Target, hydroxymethylglutaryl-CoA reductase from an Anaerolineae bacterium (possibly one domain of it): MSSTPVSILSKFYEQDSLHNTDDGFELVFRNRLAPTTLIGVGPLTIDGEQYSGEQVVIQLERPREGHSRPPTPIVRTAEQISDEKRVSFGVNVIARVAVSGPQLSPGPYRVALALRTKEVGDITVTADDEIVAEP

Starting binder, a 116-residue nanobody: QVQLVESGGGLVRTGGSLRLSCAASGSDVTLLLAKWYRQAPGLQREWIATIFKDGSVTYASSVEGRFTGSRENEETVYLYLNNLEPEDTAVYYCEVVILEGLGEYWGQGTQVTVSS

Here is the predicted structure of the unmutated complex.
Amino acid sequence: MSSTPVSILSKFYEQDSLHNTDDGFELVFRNRLAPTTLIGVGPLTIDGEQYSGEQVVIQLERPREGHSRPPTPIVRTAEQISDEKRVSFGVNVIARVAVSGPQLSPGPYRVALALRTKEVGDITVTADDEIVAEP
Amino acid sequence: QVQLVESGGGLVRTGGSLRLSCAASGSDVTLLLAKWYRQAPGLQREWIATIFKDGSVTYASSVEGRFTGSRENEETVYLYLNNLEPEDTAVYYCEVVILEGLGEYWGQGTQVTVSS
Repeated sequence: MSSTPVSILSKFYEQDSLHNTDDGFELVFRNRLAPTTLIGVGPLTIDGEQYSGEQVVIQLERPREGHSRPPTPIVRTAEQISDEKRVSFGVNVIARVAVSGPQLSPGPYRVALALRTKEVGDITVTADDEIVAEP
Repeated sequence: QVQLVESGGGLVRTGGSLRLSCAASGSDVTLLLAKWYRQAPGLQREWIATIFKDGSVTYASSVEGRFTGSRENEETVYLYLNNLEPEDTAVYYCEVVILEGLGEYWGQGTQVTVSS
């Protein structure tokens, strides 16, 4: 049995997922921890700049079961997720986080996403990624 | 440094019960969650239960109704194994995530042997 610890952060962020979109930018998380219930999302912090509320859209993409087509994604703004409006966040569910606002310049960034969950409390996922210049 | 110790295994007869313990030690250790697995000789490791920080528990269908997980305190969880059968013979492992630093840790395993 391996005794080497593995940081939860390396299991929660999809490396190389940070990229610009027509309306801002997007990055991707995947729940590799355990089935949880989101009761809050945000702020998202990119090199110290914070994004929250209606400008942050979370799309939850659940994996298909067997050979059936995948379930329809659940789409919410960060404003729409609260203790009163909970959202299931199961194992291997992709959370695609899209931010409306200015695009990011090419280069490296430190990202941090705050998550509030019922089962395990507050977690902040941090990672380093980059915006790649388009050819 | 976090140390993780499983205990409570042993030899029991069919129909018997055991209580497994998974305890983390260190400075300011809080279990975010604990997962119990087992591995019988020649088989792949099988997930059995997840015990969450809020005390809720999810189970694999193979053990639901017979095994019960619980959280004793911030650093210790139990797995109660009831109505044991010979096919429950395995090494039982605890894998935890610690809130402080968000590290994952595994224990050395504890042997459970169920005799006819």

The site on the target comprised helical Ile8, Leu9 and Phe12, the strand residue Ile123, and loop residues Met1, Pro5 to Ser7, Leu33 to Pro35 and Lys118 to Val120. Residues are numbered sequentially along each chain, without an antibody numbering scheme. Nothing was measured: all structures and binding effects are computational predictions.

Each candidate was made from, and compared with, the best design so far, called the reference. Substitutions always refer to the binder. The first reference was the starting nanobody, which could not be placed on the target with confidence.

The first candidate, L32A/T50S/E104M, was predicted to bind more weakly. It shortened side chains in CDR1 and CDR2 and removed a negative charge from CDR3. Neither design had a reliable pose, so contacts could not explain the difference.

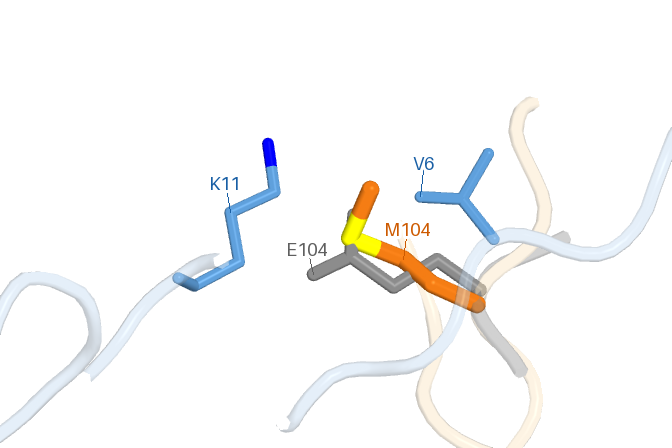
E104M near target Val6 and Lys11, with the old side chain in gray, the new one in orange and target residues in blue. The close-ups each come from a single predicted structure, whose polar contacts are dashed; the text goes by what most predictions agree on, which may be fewer bonds.

S56N/L99I/Y105R was inferior by the score. CDR2 gained an amide, while in CDR3 a leucine gave way to its beta-branched isomer and an aromatic ring to a positive charge. The placement remained uncertain, leaving no structural account of the decline.

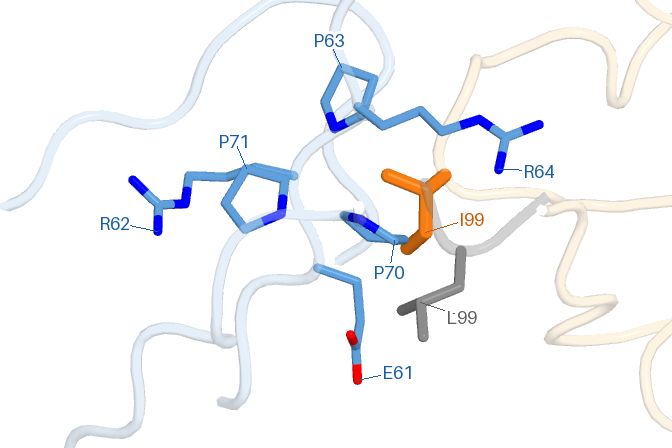
L99I near target Glu61 to Arg64, Pro70 and Pro71, with the old binder laid onto the new pose.

K35Y/L102F/Y105R was predicted to diminish binding. It put rings at position 35 in CDR1 and position 102 in CDR3, and again yielded no dependable pose. Y105R had now appeared in two weaker candidates, though never alone.

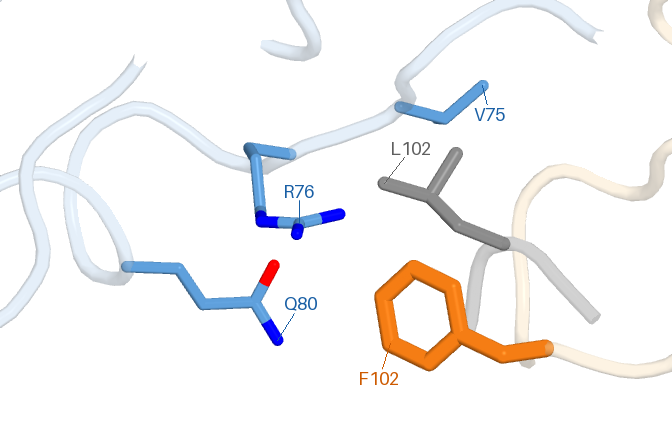
L102F near target Val75, Arg76 and Gln80, with the old binder laid onto the new pose.

The CDR3 substitution L102M was predicted to boost binding and became the reference. A credible pose emerged, in which Met102 packed against target Ser7, Ile8 and Leu9 and formed a backbone-to-backbone hydrogen bond with Ile8. Methionine is hydrophobic like leucine, but unbranched and more flexible. It may have settled among these residues more easily, letting the two backbones pair.

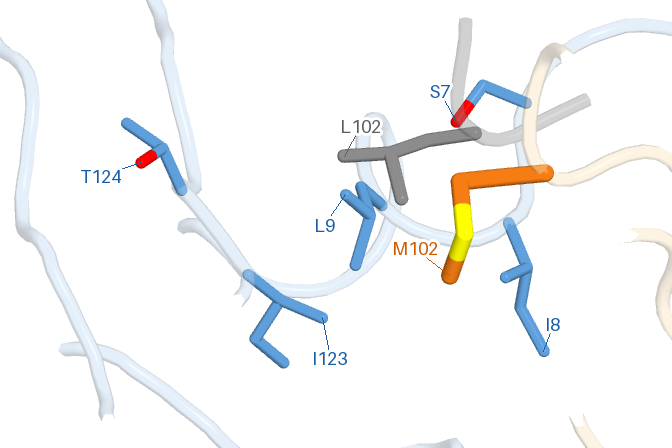
L102M with target Ser7, Ile8, Leu9, Ile123 and Thr124.

With L32F/K35V/D54H/M102Y, the nanobody was predicted to bind far more weakly, and its pose was no longer trustworthy. In the reference, Leu32 had packed on target Leu33 and Val120, and Lys35 had hydrogen-bonded to the backbone of target Leu33. Asp54 in CDR2 had formed a salt bridge with target Lys118 and paired backbones with Glu119. Valine could not supply lysine's hydrogen bond, histidine lacked the negative charge, and rings at 32 and 102 may have crowded their neighbors. No single cause could be separated out.

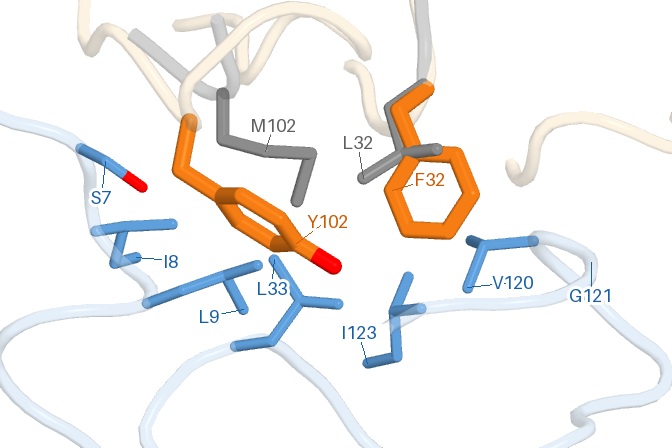
M102Y and L32F laid onto the earlier pose, with target Ser7 to Leu9, Leu33, Val120, Gly121 and Ile123.

L32F/F52E/K53A/Y105W proved far inferior by the score and could not be confidently docked. In the reference's CDR2, Phe52 had rested on target Ala34, Pro35 and Glu119, while Lys53 packed on Val120 and bonded to Glu119 backbone to backbone. Glutamate at 52 would bring like charges together, and alanine at 53 would offer less packing surface. The larger rings at 32, and at 105 where tyrosine had lain against target Pro5, may also have contributed.

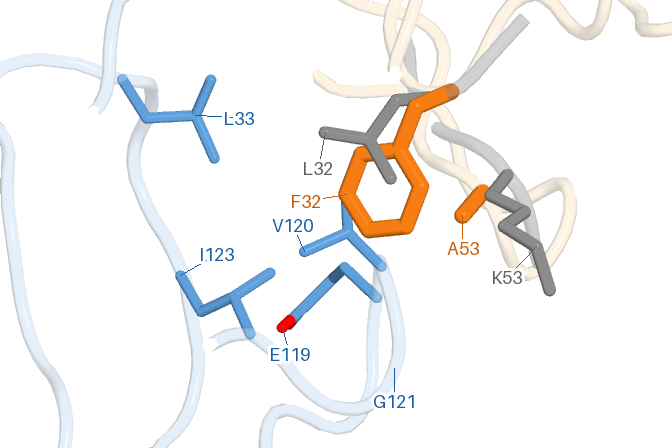
L32F and K53A laid onto the earlier pose, with target Leu33, Glu119 to Gly121 and Ile123.

The candidate F52Y/D54N/G101E was predicted to bind more tightly, and all three substitutions were carried forward. Tyr52 kept the packing on target Ala34 and Glu119 and now hydrogen-bonded to the backbone of Pro35, where phenylalanine had only packed. Asn54 exchanged the salt bridge with target Lys118 for a hydrogen bond to its backbone and preserved the contacts with Glu119. In CDR3, Glu101 only grazed target Ser7, as glycine had. The new hydrogen bonds, and one fewer negative charge beside Glu119, were plausible reasons for the gain, though none was tested alone.

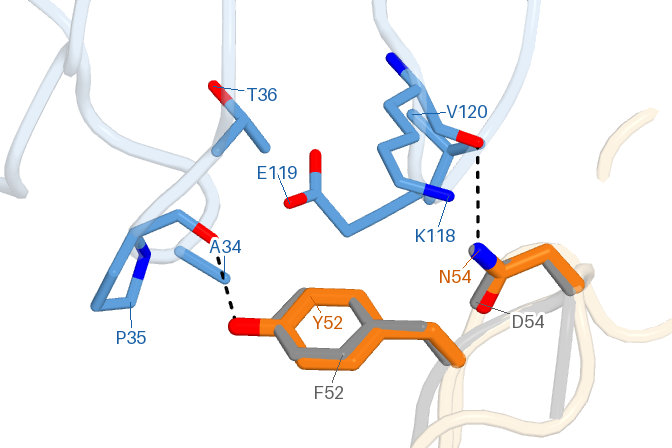
F52Y and D54N with target Ala34 to Thr36 and Lys118 to Val120.

Y52W, on its own, was predicted to diminish binding sharply. No reliable pose remained. Tryptophan lacks the hydroxyl that presumably reached the backbone of target Pro35, but so did phenylalanine, which had supported a pose. The likelier problem was therefore the bulk of the double ring next to target Ala34 and Glu119.

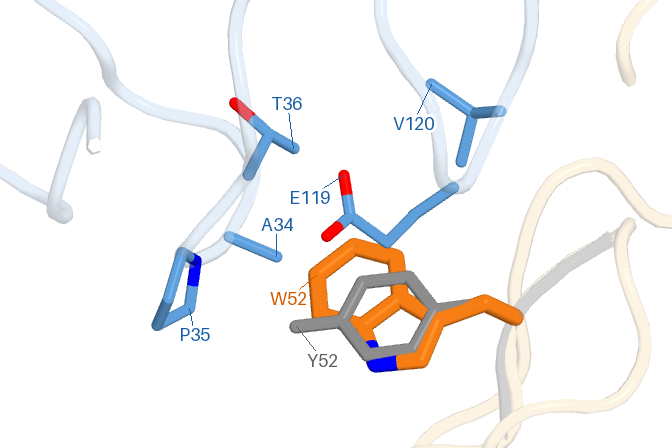
Y52W laid onto the earlier pose, with target Ala34 to Thr36, Glu119 and Val120.

K35R/G103L/E104I scored as inferior to the reference. Arg35 retained the hydrogen bond to the backbone of target Leu33. In CDR3, Leu103 packed on target Pro5 and Ser7, whereas glycine had only brushed Pro5 and Val6. Ile104 still packed on target Ile8 and gained a backbone hydrogen bond with Val6, but lost glutamate's salt bridge to Lys11. Binder Trp106 picked up target Ser3, and Met102 lost Ser7. These mixed changes did not clearly explain the decline.

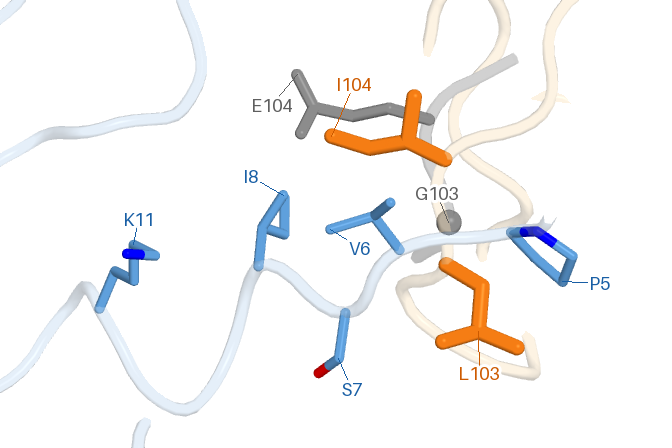
E104I and G103L with target Pro5 to Ile8 and Lys11.

D28G/T30I/K35R/G103L was superior by the score and became the new reference. Arg35 again bonded to the backbone of target Leu33, and Leu103 again covered Pro5 and Ser7. Positions 28 and 30 in CDR1 made no lasting target contact before or after. Elsewhere, Glu101 gained a backbone hydrogen bond to target Ser7, and Met102 left Ser7 while gaining target Phe12 and Leu33, suggesting a deeper hydrophobic fit. Binder Leu32 lost its contact with target Leu33.

The salt bridge from Glu104 to target Lys11 disappeared here too, so its loss alone was unlikely to explain the previous result. Because both candidates shared K35R/G103L, the difference lay in keeping Glu104, in changing positions 28 and 30, or in both.

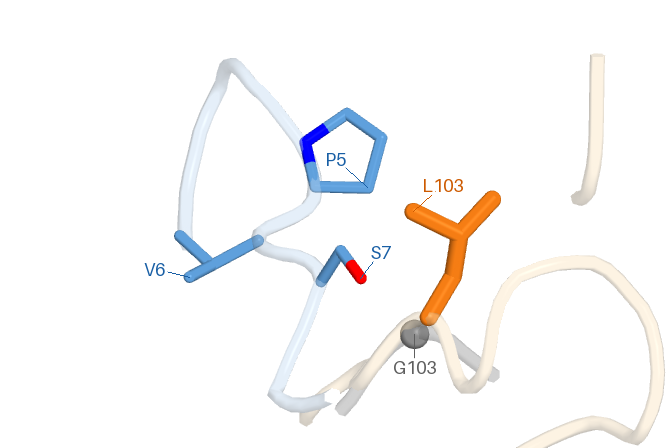
G103L with target Pro5, Val6 and Ser7.

For N54T/L99H/Y105G, the prediction was much weaker binding, with no dependable placement. Asn54 had been hydrogen-bonded to the backbones of target Lys118 and Glu119, an arrangement that beta-branched threonine might disturb. Glycine at 105 removed the ring that had packed on target Pro5. Leu99 in CDR3 had made no steady contact, so any effect of histidine there may have been indirect.

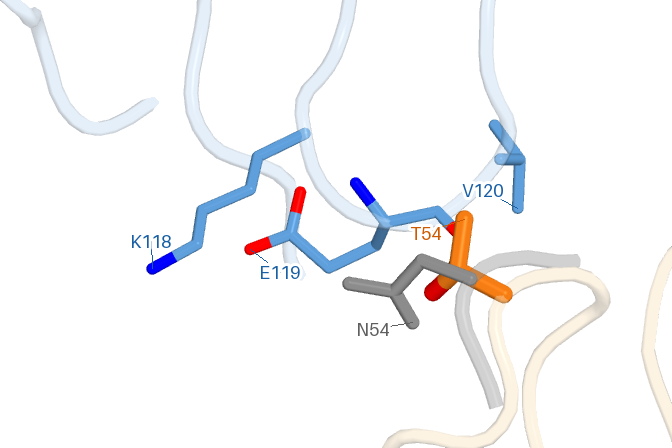
N54T with target Lys118, Glu119 and Val120.

R35K/Y52F/E100R/M102L was far inferior by the score, and the pose became uncertain. It reversed a charge in CDR3 that had no stable target partner and restored three starting residues. Lys35 and Phe52 had both been compatible with a pose earlier, although phenylalanine could not provide tyrosine's hydrogen bond. Suspicion therefore fell on the loss of Met102, which had packed against target Ile8, Leu9, Phe12, Leu33 and Ile123. That agreed with the L102M result but was not isolated here.

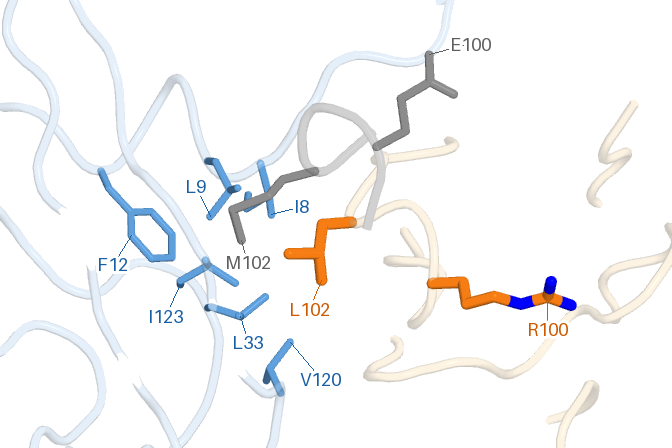
M102L and E100R with target Ile8, Leu9, Phe12, Leu33, Val120 and Ile123.

Introducing K53F/M102F/L103W was predicted to diminish binding greatly. Three rigid aromatics replaced aliphatic chains that had packed on target Val120, the hydrophobic cluster around Ile8, and Pro5 and Ser7, respectively. No credible pose was found. The result suggested that extra hydrophobic bulk could not make up for a poorer fit in shape.

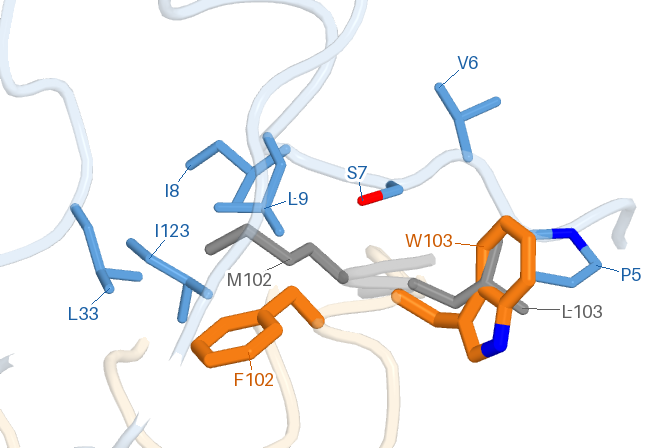
M102F and L103W with target Pro5 to Leu9, Leu33 and Ile123.

The combination L33Y/K53Q/N54G/L103M was predicted to bind much more weakly and could not be placed reliably. Binder Leu33 in CDR1 had packed against the target's own Leu33, a nonpolar contact that tyrosine might overfill. Glutamine at 53 and glycine at 54 altered both residues pairing with the backbone of target Glu119, and glycine may have loosened that turn. The effect of methionine at 103, facing target Pro5 and Ser7, could not be distinguished.

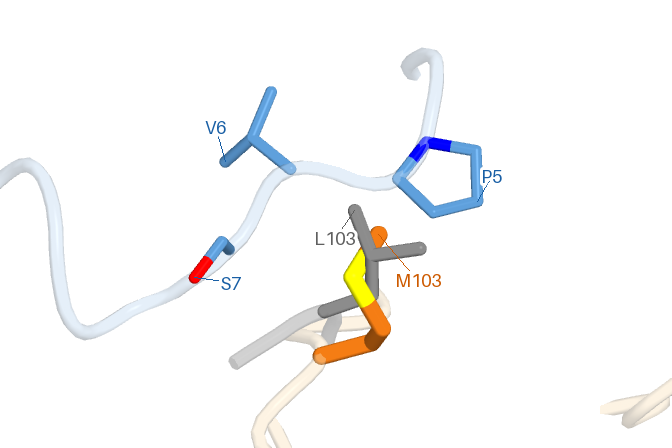
L103M with target Pro5, Val6 and Ser7.

L33W/K53P/S56I/L103V came out far inferior by the score, also without a convincing pose. Proline has no backbone NH and restricts the chain, so it could have disrupted the pairing of position 53 with target Glu119. Tryptophan added considerable bulk against target Leu33, and valine shortened the reach toward Pro5 and Ser7. Ser56 had made only glancing contact with Glu119.

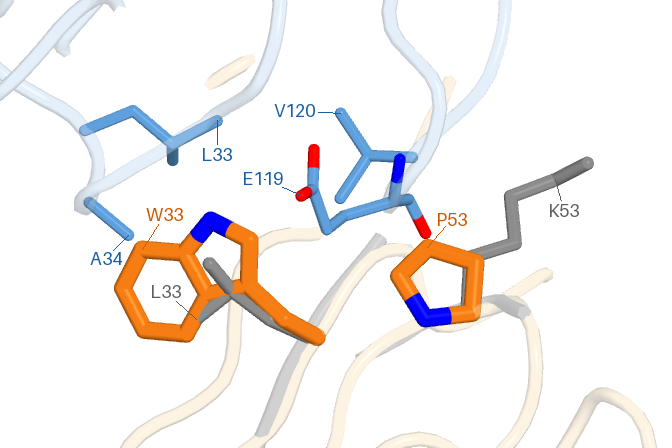
K53P and L33W laid onto the earlier pose, with target Leu33, Ala34, Glu119 and Val120.

The single CDR3 substitution I98T left predicted binding essentially unchanged and was not carried forward. Neither isoleucine nor threonine touched the target consistently, which probably explained why the added polarity was tolerated. New packing of binder Leu32 on target Leu33, and of Tyr52 on Val120, brought no clear benefit.

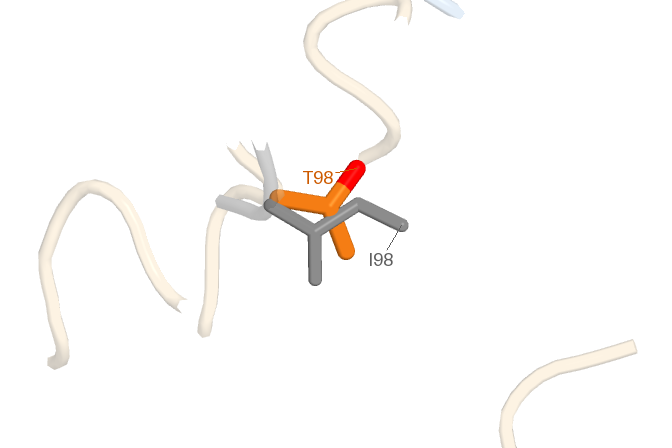
I98T, with no target residue close enough to be drawn.

K53R/N54S/E101N/L103F was predicted to bind far more weakly. The pose shifted, and positions 53, 54 and 101 lost all steady contact, including their hydrogen bonds to target Lys118, Glu119 and Ser7. Tyr52 lost its bond to target Pro35 and its packing on Glu119, and Met102 lost Phe12. There were gains: Phe103 added target Val6, Leu32 packed on target Leu33, Arg35 bonded to the backbone of target Arg32, and Glu104 recovered its salt bridge with Lys11. These apparently could not offset the loss of the CDR2 hydrogen bonds and the other contacts.

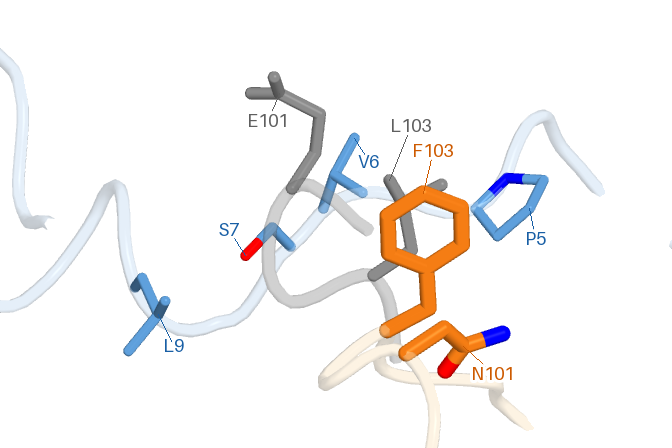
L103F and E101N with target Pro5, Val6, Ser7 and Leu9.

L33F/Y52H/E101Q was predicted to cause a large drop in binding, and no reliable pose was obtained. Phenylalanine placed another ring against target Leu33. Histidine, shorter and more polar than tyrosine, may have failed to reach the backbone of target Pro35 or to pack as well on Ala34. Glu101 had bonded to target Ser7 through the backbone, so the contacts gave no clear reason for glutamine to matter.

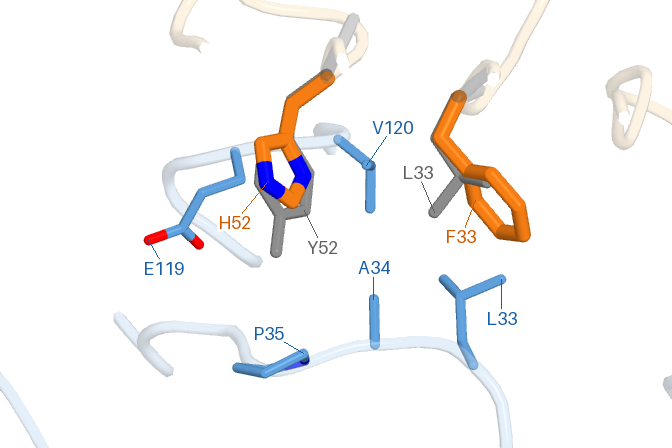
Y52H and L33F laid onto the earlier pose, with target Leu33 to Pro35, Glu119 and Val120.

The best design overall was D28G/T30I/K35R/F52Y/D54N/G101E/L102M/G103L. It was predicted to bind far more tightly than the starting nanobody, with moderate confidence in the modelled interface.

Final sequence: QVQLVESGGGLVRTGGSLRLSCAASGSGVILLLARWYRQAPGLQREWIATIYKNGSVTYASSVEGRFTGSRENEETVYLYLNNLEPEDTAVYYCEVVILEEMLEYWGQGTQVTVSS

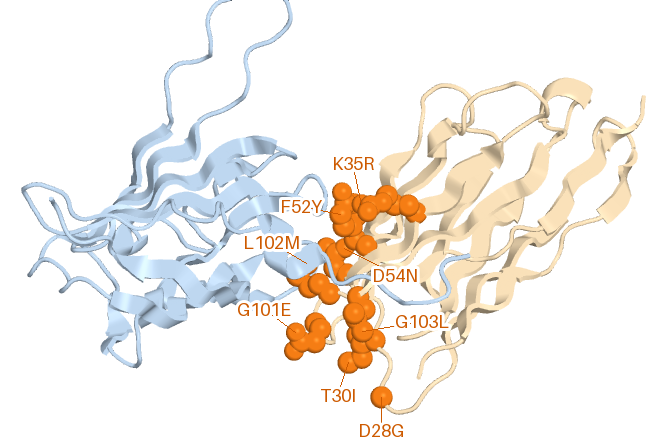
The final complex, with the target in pale blue, the binder in pale orange and side chains that differ from the start as orange spheres.

The predictions favored a binder that combined close hydrophobic packing with hydrogen bonds to the target's backbone. In CDR3, they favored a flexible, unbranched methionine at 102, set among target Ile8, Leu9, Phe12, Leu33 and Ile123. This was the only gain traced to a single substitution. Around it, Val97 packed on target Ile8 and Leu33, Leu103 and Tyr105 covered Pro5, and Glu101, Met102 and Glu104 formed backbone hydrogen bonds along Val6 to Ile8.

In CDR2, the favored residues were tyrosine at 52, with a single ring and a hydroxyl able to reach target Pro35, a long lysine at 53 against Val120, and a small polar asparagine at 54 along the backbone of Lys118 and Glu119. In CDR1, leucines at 32 and 33 met target Val120 and Leu33, and a long hydrogen-bond donor at 35, arginine or lysine, reached the backbone of target Leu33. Salt bridges to target Lys11 and Lys118 appeared dispensable.

The predictions argued most directly against tryptophan at 52. They also disfavored aromatics at 32, 33 and 102, a return to leucine at 102, and replacement of Lys53 or Asn54, although that evidence came mostly from candidates carrying several substitutions at once.